Designing a minibinder against a DUF3572 domain-containing protein

The target is a DUF3572 domain-containing protein from a Rhodospirillaceae bacterium.

Target sequence: MFNKALKSVSGRCLIQDIIMNEEQAKIVALRALAYLVRDEDVLQRFMDLSGSDAMDIRQRADDPAMLAGILDFFLGNEVQLLEMCEAMEIAVEEPACARRCLASGQYEEWS

Starting binder: QKQKKVKKFSKKAIVKKLIKFIKLILSAKAGGGAFSREERREMESLAEELESSDSPDAAEVGKQFLKIFKAAQQ

Computed backbone of the complex, before any changes:
């Protein structure tokens, strides 16, 4: 039933019956960022690992590359990912889907 | 326009409001964690607009923003 999901992962992120477009991917990433910036420990961890500071985040919060980096932070830290998804009521698969939609311009398989 | 009506927001509009809310949080953290009077009003307005939205994504984000704002007040 999910051979289409594998193809959708290459061009569009599909979580079962959910189709994620660019704006939805940005919303997921921004919800993750909102969690990150409200929690001083999480924010500091992101800044330490990425080399970004709070000014970079403020200036680039609308930048798909920054949003992808936020998602990468959570995707590379399973404990933080699960805590964020629970707190923001995001399905645990959505951050990975959003990340692929935001990767390198988010349109590599769209045309 | 009154914000008490149920309002539809495009996903692009939701993105802009999320970005603005995040920038306000980061500004307050740089200033020692307290929101200025103007920041507080702006965050309340953003959260209320999102919470009253017809979009489930926006309404959920608005609820989370109110939680953040309420915790920062106490």
């Amino acid at each position: 039933m999910f051979n289409k999901a594998l193809k959708s992962v290459s061009g569009r992120c599909l979580i079962q019956d959910i189709i994620m477009n660019e704006e939805q991917a940005k919303i997921v990433a921004l919800r993750a960022l909102a969690y990150l910036v409200r929690d001083e420990d999480v924010l500091q961890r992101f800044m330490d690992l990425s080399g970004s500071d709070a000014m970079d985040i403020r200036q680039r919060a609308d930048d798909p590359a920054m949003l992808a980096g936020i998602l990468d932070f959570f995707l590379g830290n399973e404990v933080q990912l699960l805590e964020m998804c629970e707190a923001m009521e995001i399905a645990v698969e959505e951050p990975a889907c959003a990340r692929r939609c935001l990767a390198s311009g988010q349109y590599e398989e769209w045309s | 326009q009154k914000q008490k009506k149920v309002k539809k927001f495009s996903k692009k509009a939701i993105v802009k409001k999320l970005i603005k809310f995040i920038k306000l949080i980061l500004s307050a953290k740089a200033g020692g964690g307290a929101f200025s009077r103007e920041e507080r009003r702006e965050m309340e307005s953003l959260a209320e607009e999102l919470e009253s939205s017809d979009s489930p994504d926006a309404a959920e984000v608005g609820k989370q923003f109110l939680k953040i704002f309420k915790a920062a007040q106490q």

All structures and binding outcomes here are computed, and none has been measured.

If you tried K23R and I68V in the binder, what would you anticipate? Essentially no change in predicted binding. K23 rests against the target's R58. Arginine keeps that contact, hydrogen bonds to the backbone of R58 and Q59, and forms a salt bridge with D62. The smaller V68 still meets the target's R38. The new bonds bring no net gain in this pairing, so the starting design remains the current lead.

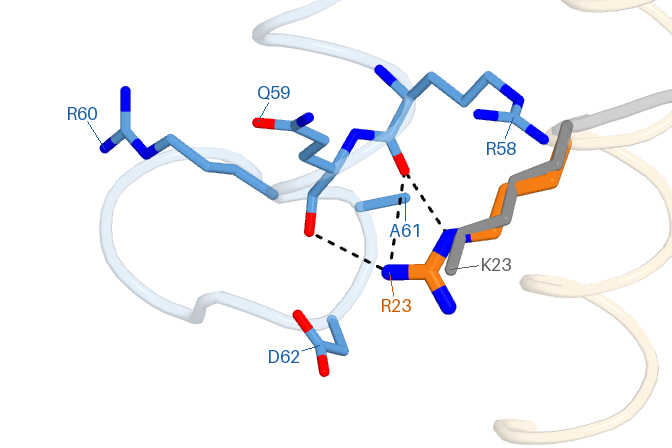
K23R beside target R58, Q59 and D62, with the old side chain gray, the new one orange and the target's residues blue. The close-ups each come from a single predicted structure, whose polar contacts are dashed; some don't hold up in repeat predictions, and the text doesn't count them.

Do I14A and K23M make the binder stickier? No, it is predicted to be far less sticky. I14 lay against the target's I27 and K23 against R58, but this variant cannot be placed reliably on the target. Shrinking I14 may remove useful hydrophobic contact, though either change could be responsible.

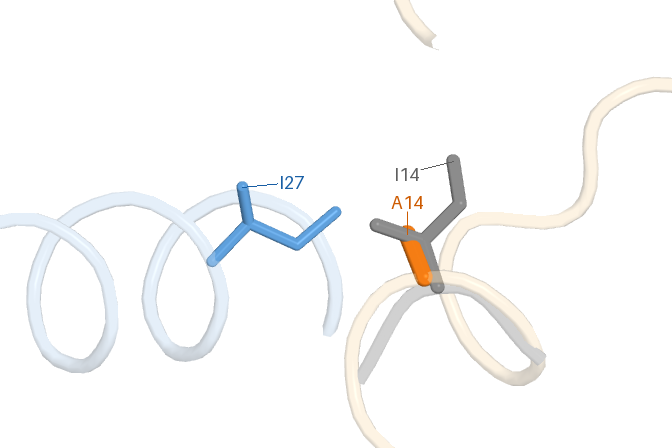
I14A beside target I27.

Should you expect K29W and Q64K to boost binding? No, expect a decline. Tryptophan keeps the lysine's contact with the target's L43 but trades R38 for E40. K64 gives up the glutamine's contact with the target's M88 and finds no lasting replacement, which may contribute to the loss.

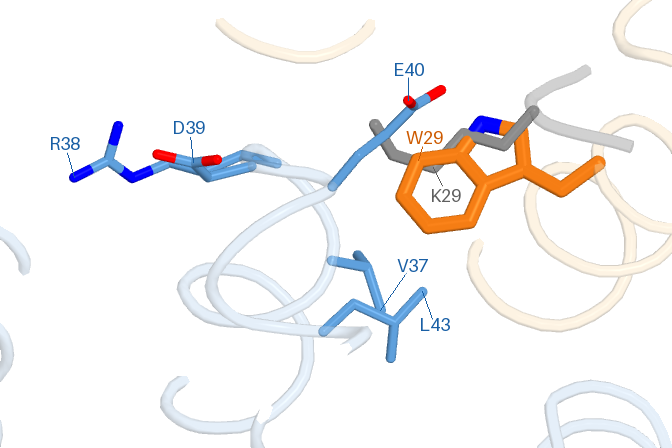
K29W near target R38, E40 and L43.

Are K23A and E60D a gain, a loss or a wash? A predicted wash. Alanine still reaches the target's R58, suggesting that a long side chain is dispensable here. D60 gains a salt bridge with the target's R31 but, like the glutamate before it, sits near the similarly charged E89. Neither change is kept.

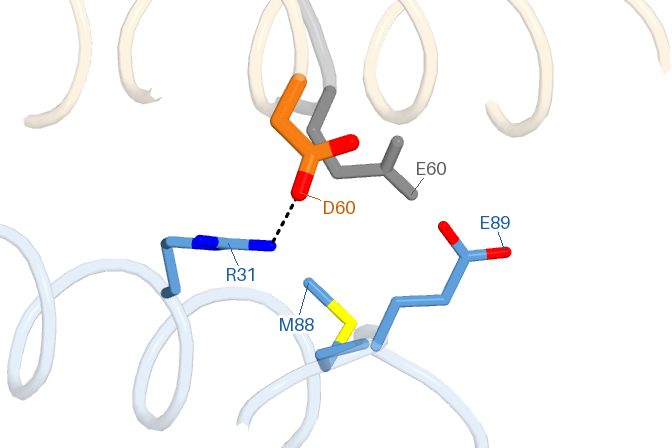
E60D near target R31 and E89.

Do K29I and V61Q bring stronger binding than the current lead? No, modelled binding weakens. Isoleucine retains the target's L43 and meets V37 in place of R38. Where valine simply touched the target's R31, Q61 also hydrogen bonds to it and reaches I27. These contacts look reasonable and do not explain the decline.

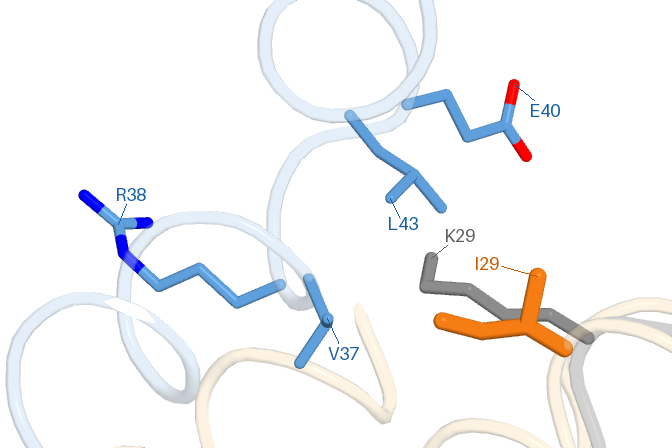
K29I near target V37, R38 and L43.

What would you anticipate from I14L and Q64Y? Essentially the same predicted binding. Leucine preserves the hydrophobic contact with the target's I27, and tyrosine takes over the glutamine's contact with M88. Both sites seem to tolerate a substitute that does the same job, and the current lead stands.

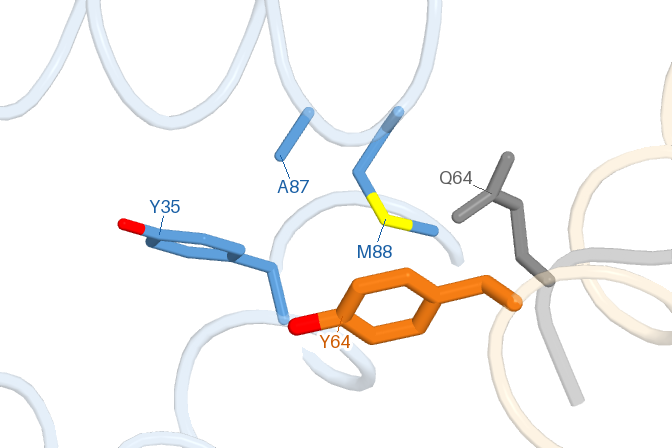
Q64Y near target A87 and M88.

Do I19L and E38A make the binder stickier? No, it is modelled as about equally sticky. L19 meets the target's L30, A61 and D62, just as isoleucine did. Binder position 38, in the second helix, has no lasting target contact with either side chain. The pair is set aside.

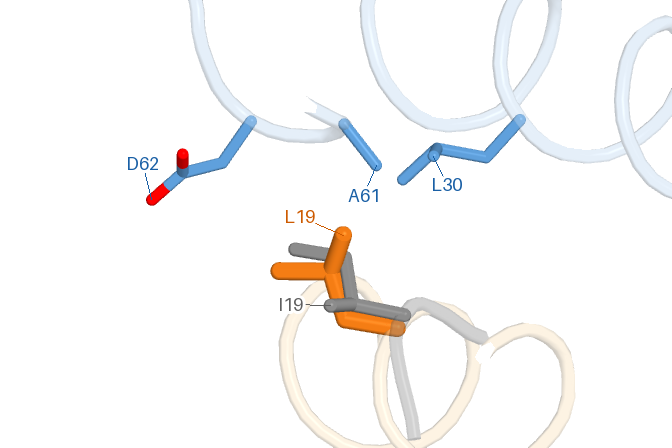
I19L beside target L30, A61 and D62.

Should you expect a boost from K11Q and E60D? No, expect no change. Q11 keeps the lysine's contacts with the target's E23 and I27 but loses Q24. D60 again pairs with the target's R31 while staying close to E89, and again that salt bridge comes with no overall benefit.

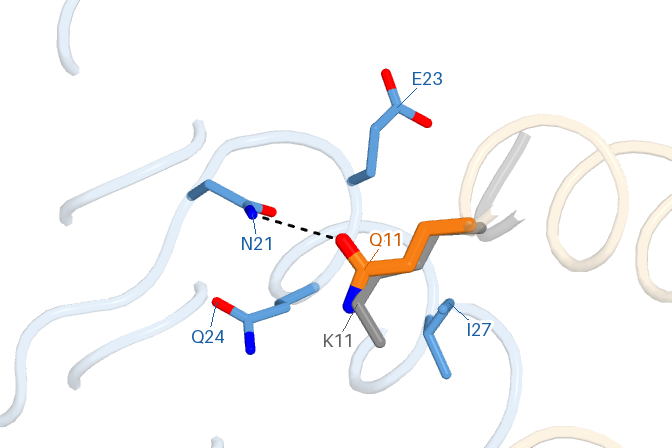
K11Q near target E23, Q24 and I27.

Are L18M and I19L a gain, a loss or a wash? A predicted gain, and both enter the current lead. Methionine keeps the leucine's contacts with the target's I27 and L30 and extends to R31, while L19 keeps the same partners. Elsewhere, binder K23 gains a backbone hydrogen bond to the target's R58, binder L26 reaches A54, and binder I68 reaches A34. Since I19L was neutral alongside E38A, the longer, flexible methionine is the likelier contributor, although it is never tested alone.

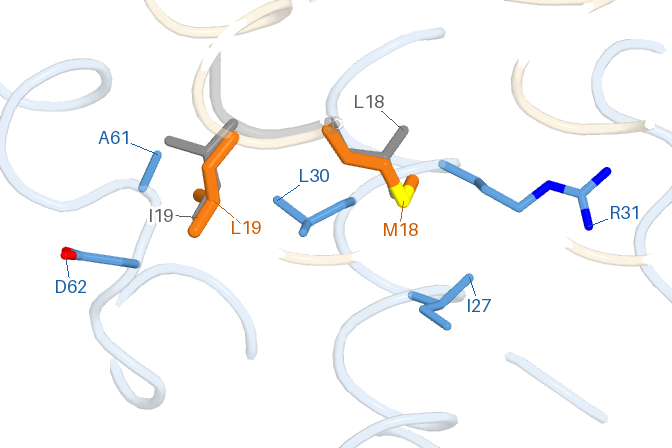
L18M and I19L near target I27, L30, R31, A61 and D62.

Do E60K and Q64R bind more strongly than this current lead? No, computed binding weakens. K60 removes the like-charge pairing with the target's E89 but only grazes it and R31. R64 keeps the contact with the target's M88, adding a salt bridge to E89 and a hydrogen bond to the A87 backbone. Despite these additions, a lysine near the positive R31 may be costly, and binder I68 also loses the target's A34.

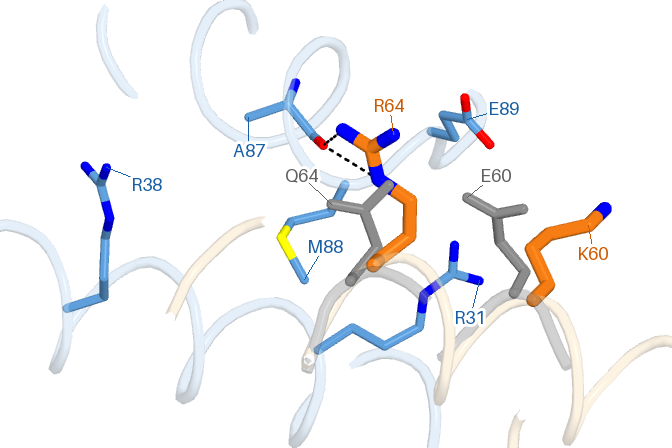
E60K and Q64R near target R31, A87, M88 and E89.

If you tried I22L and A71I, what would you anticipate? A predicted improvement, and both are carried forward. L22 covers the target's L30, L33 and A34 as isoleucine did, and position 71 has no lasting target contact before or after. Nearby, binder L26 trades the target's A54 for L33, and binder K29 gains V37. The first helix may be settling better onto this hydrophobic patch, but the credit cannot be divided.

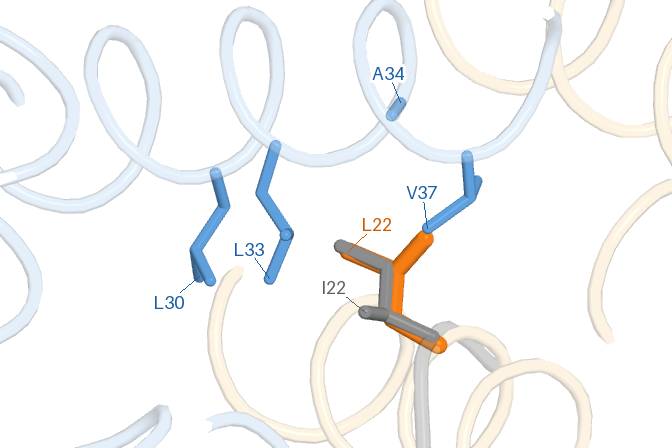
I22L beside target L30, L33 and A34.

Do F65R and I68M make the binder stickier? No, the prediction is far less sticky. F65 lay against the target's A34, and arginine holds no lasting contact there. M68 keeps the target's A34 and R38 but loses V37, and binder M18 loses R31. Putting a charge in place of an aromatic ring at a nonpolar site is a plausible cause.

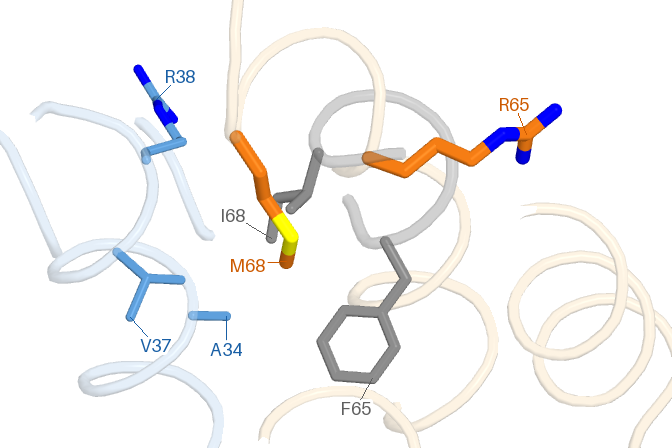
F65R and I68M near target A34, V37 and R38.

Should you expect M18E and D57H to boost binding? No, expect a steep decline. E18 loses the target's R31 and leaves a carboxylate against the hydrophobic I27 and L30, where it would probably be costly to bury. H57 hydrogen bonds to the target's R31, which aspartate only brushed, but this does not rescue the pair.

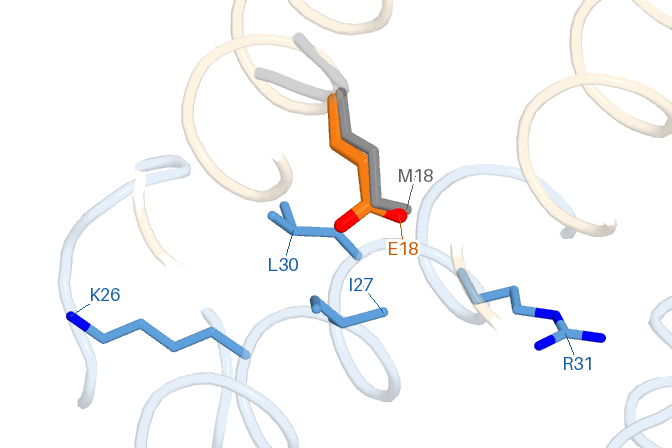
M18E near target I27, L30 and R31.

Are A30S and D57S a gain, a loss or a wash? A computed wash. S30 keeps the alanine's contact with the target's M55 and adds A54, while S57, like the aspartate, only skims R31. Both sites appear to accept a small polar side chain, and the current lead stays.

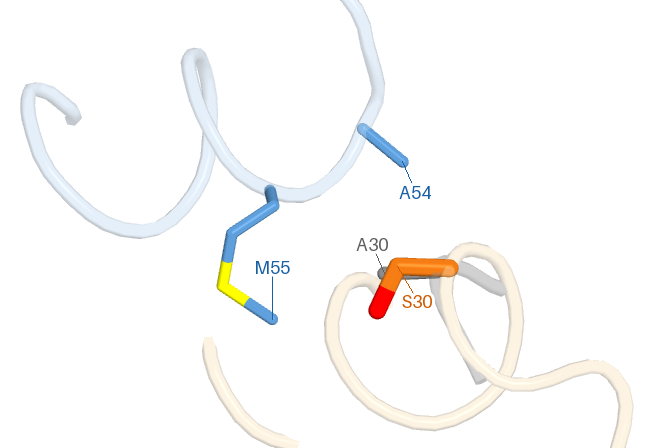
A30S beside target A54 and M55.

Do V15Y and L26Q bring stronger binding? No, predicted binding weakens sharply. V15 sat against the target's K26 and I27, and binder L26 spanned L33, V37, I57 and R58. The variant has no dependable bound arrangement. Tyrosine may be too bulky for its site, glutamine too polar for its largely hydrophobic one, or both.

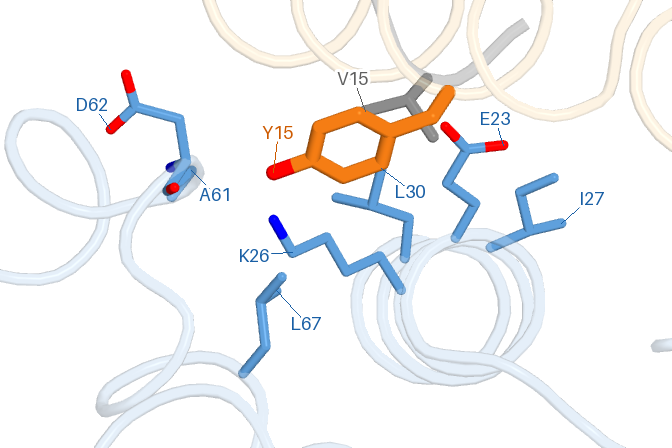
V15Y near target K26, I27 and L30.

What would you anticipate from K11N and K29L? Essentially no change in modelled binding. N11 retains the target's E23 and I27 but loses the lysine's hydrogen bond to Q24. L29 retains the target's V37 but gives up L43 and a salt bridge with E40. Neither lysine's polar bond seems essential, though both lysines stay in the current lead.

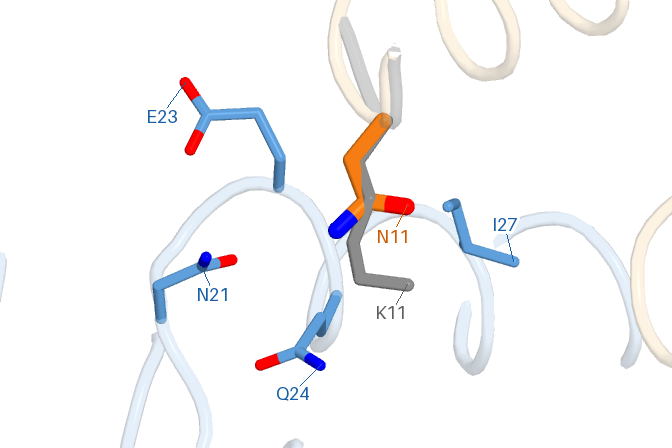
K11N near target E23, Q24 and I27.

Do I25T and L26H make the binder stickier? No, it is predicted to be far less sticky. I25 touched the target's V37, and L26 lay among L33, V37, I57 and R58. With both made more polar, no trustworthy placement emerges. Together with the L26Q trial, this suggests that the patch needs hydrophobic cover, though neither trial isolates position 26.

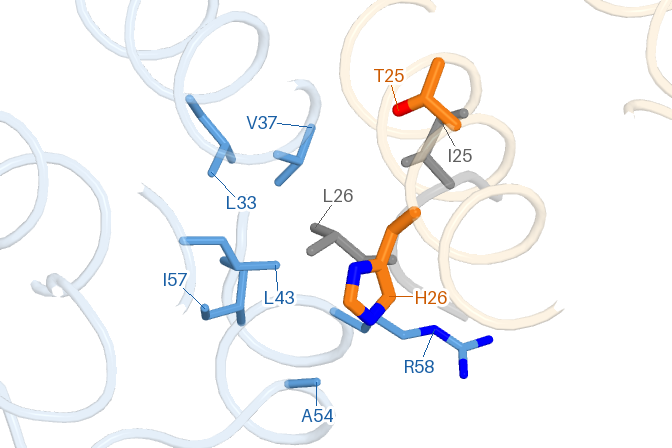
I25T and L26H near target L33, V37, I57 and R58.

Should you expect a boost from K23E and Q64M? No, expect a large decline. E23 of the binder still touches the target's R58, but its negative charge may be unwelcome near D62. M64 keeps the target's M88 and reaches R31, yet forfeits the glutamine's hydrogen bonds to R38 and the A87 backbone. Binder V61 also loses the target's R31. Either change could drive the drop.

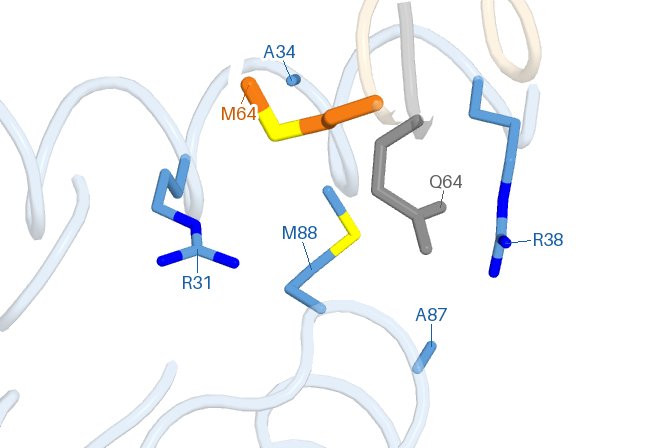
Q64M near target R31, R38, A87 and M88.

Are K23R and A72L a gain, a loss or a wash? A predicted gain, and both are kept. Beyond the lysine's contact with the target's R58, R23 again bonds to the R58 and Q59 backbone and pairs with D62. L72 grazes the target's V37, where alanine had no lasting contact. Binder E60 gains a salt bridge with the target's R31, and binder I71 reaches R38. K23R was neutral alongside I68V in the first trial, so the benefit may depend on L72 or on the changes accumulated since.

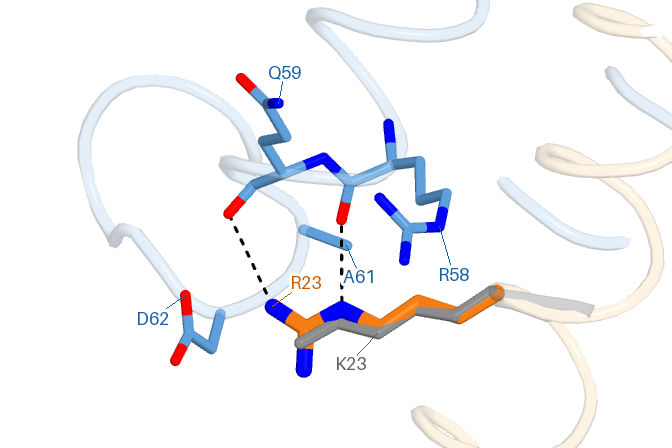
K23R near target R58, Q59 and D62.

This design is the best overall. It carries L18M, I19L, I22L, K23R, A71I and A72L, has a confidently modelled interface, and is predicted to bind far better than the start.

Final binder: QKQKKVKKFSKKAIVKKMLKFLRLILSAKAGGGAFSREERREMESLAEELESSDSPDAAEVGKQFLKIFKILQQ

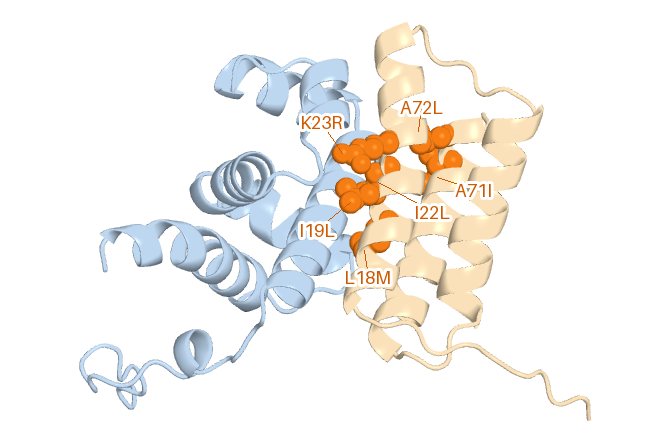
The final complex, with the target pale blue, the binder pale orange and the side chains that differ from the start as orange spheres.

The predictions favor a hydrophobic face on the binder's first helix, laid over the target's I27, L30, L33, A34, V37 and I57. That means isoleucine or leucine at binder position 14, valine at 15, methionine at 18, isoleucine at 25, and leucine at 19, 22 and 26. The third helix supports it with F65 and I68 against the target's A34, and the best design also has larger hydrophobic residues at 71 and 72.

Around this core, the predictions favor arginine at binder position 23, facing the target's R58 and D62, an acidic residue at 60 near R31, and glutamine or tyrosine at 64 against M88. Positions 11, 30 and 57 tolerate small polar substitutes, and 29 accepts lysine or leucine. With the caution that every change was tested in a pair, the predictions argue against polar or charged residues at 18, 25, 26 and 65, alanine at 14, a large ring at 15 and a negative charge at 23. An added hydrogen bond or salt bridge is not enough to expect a gain, and every predicted improvement keeps the hydrophobic face intact.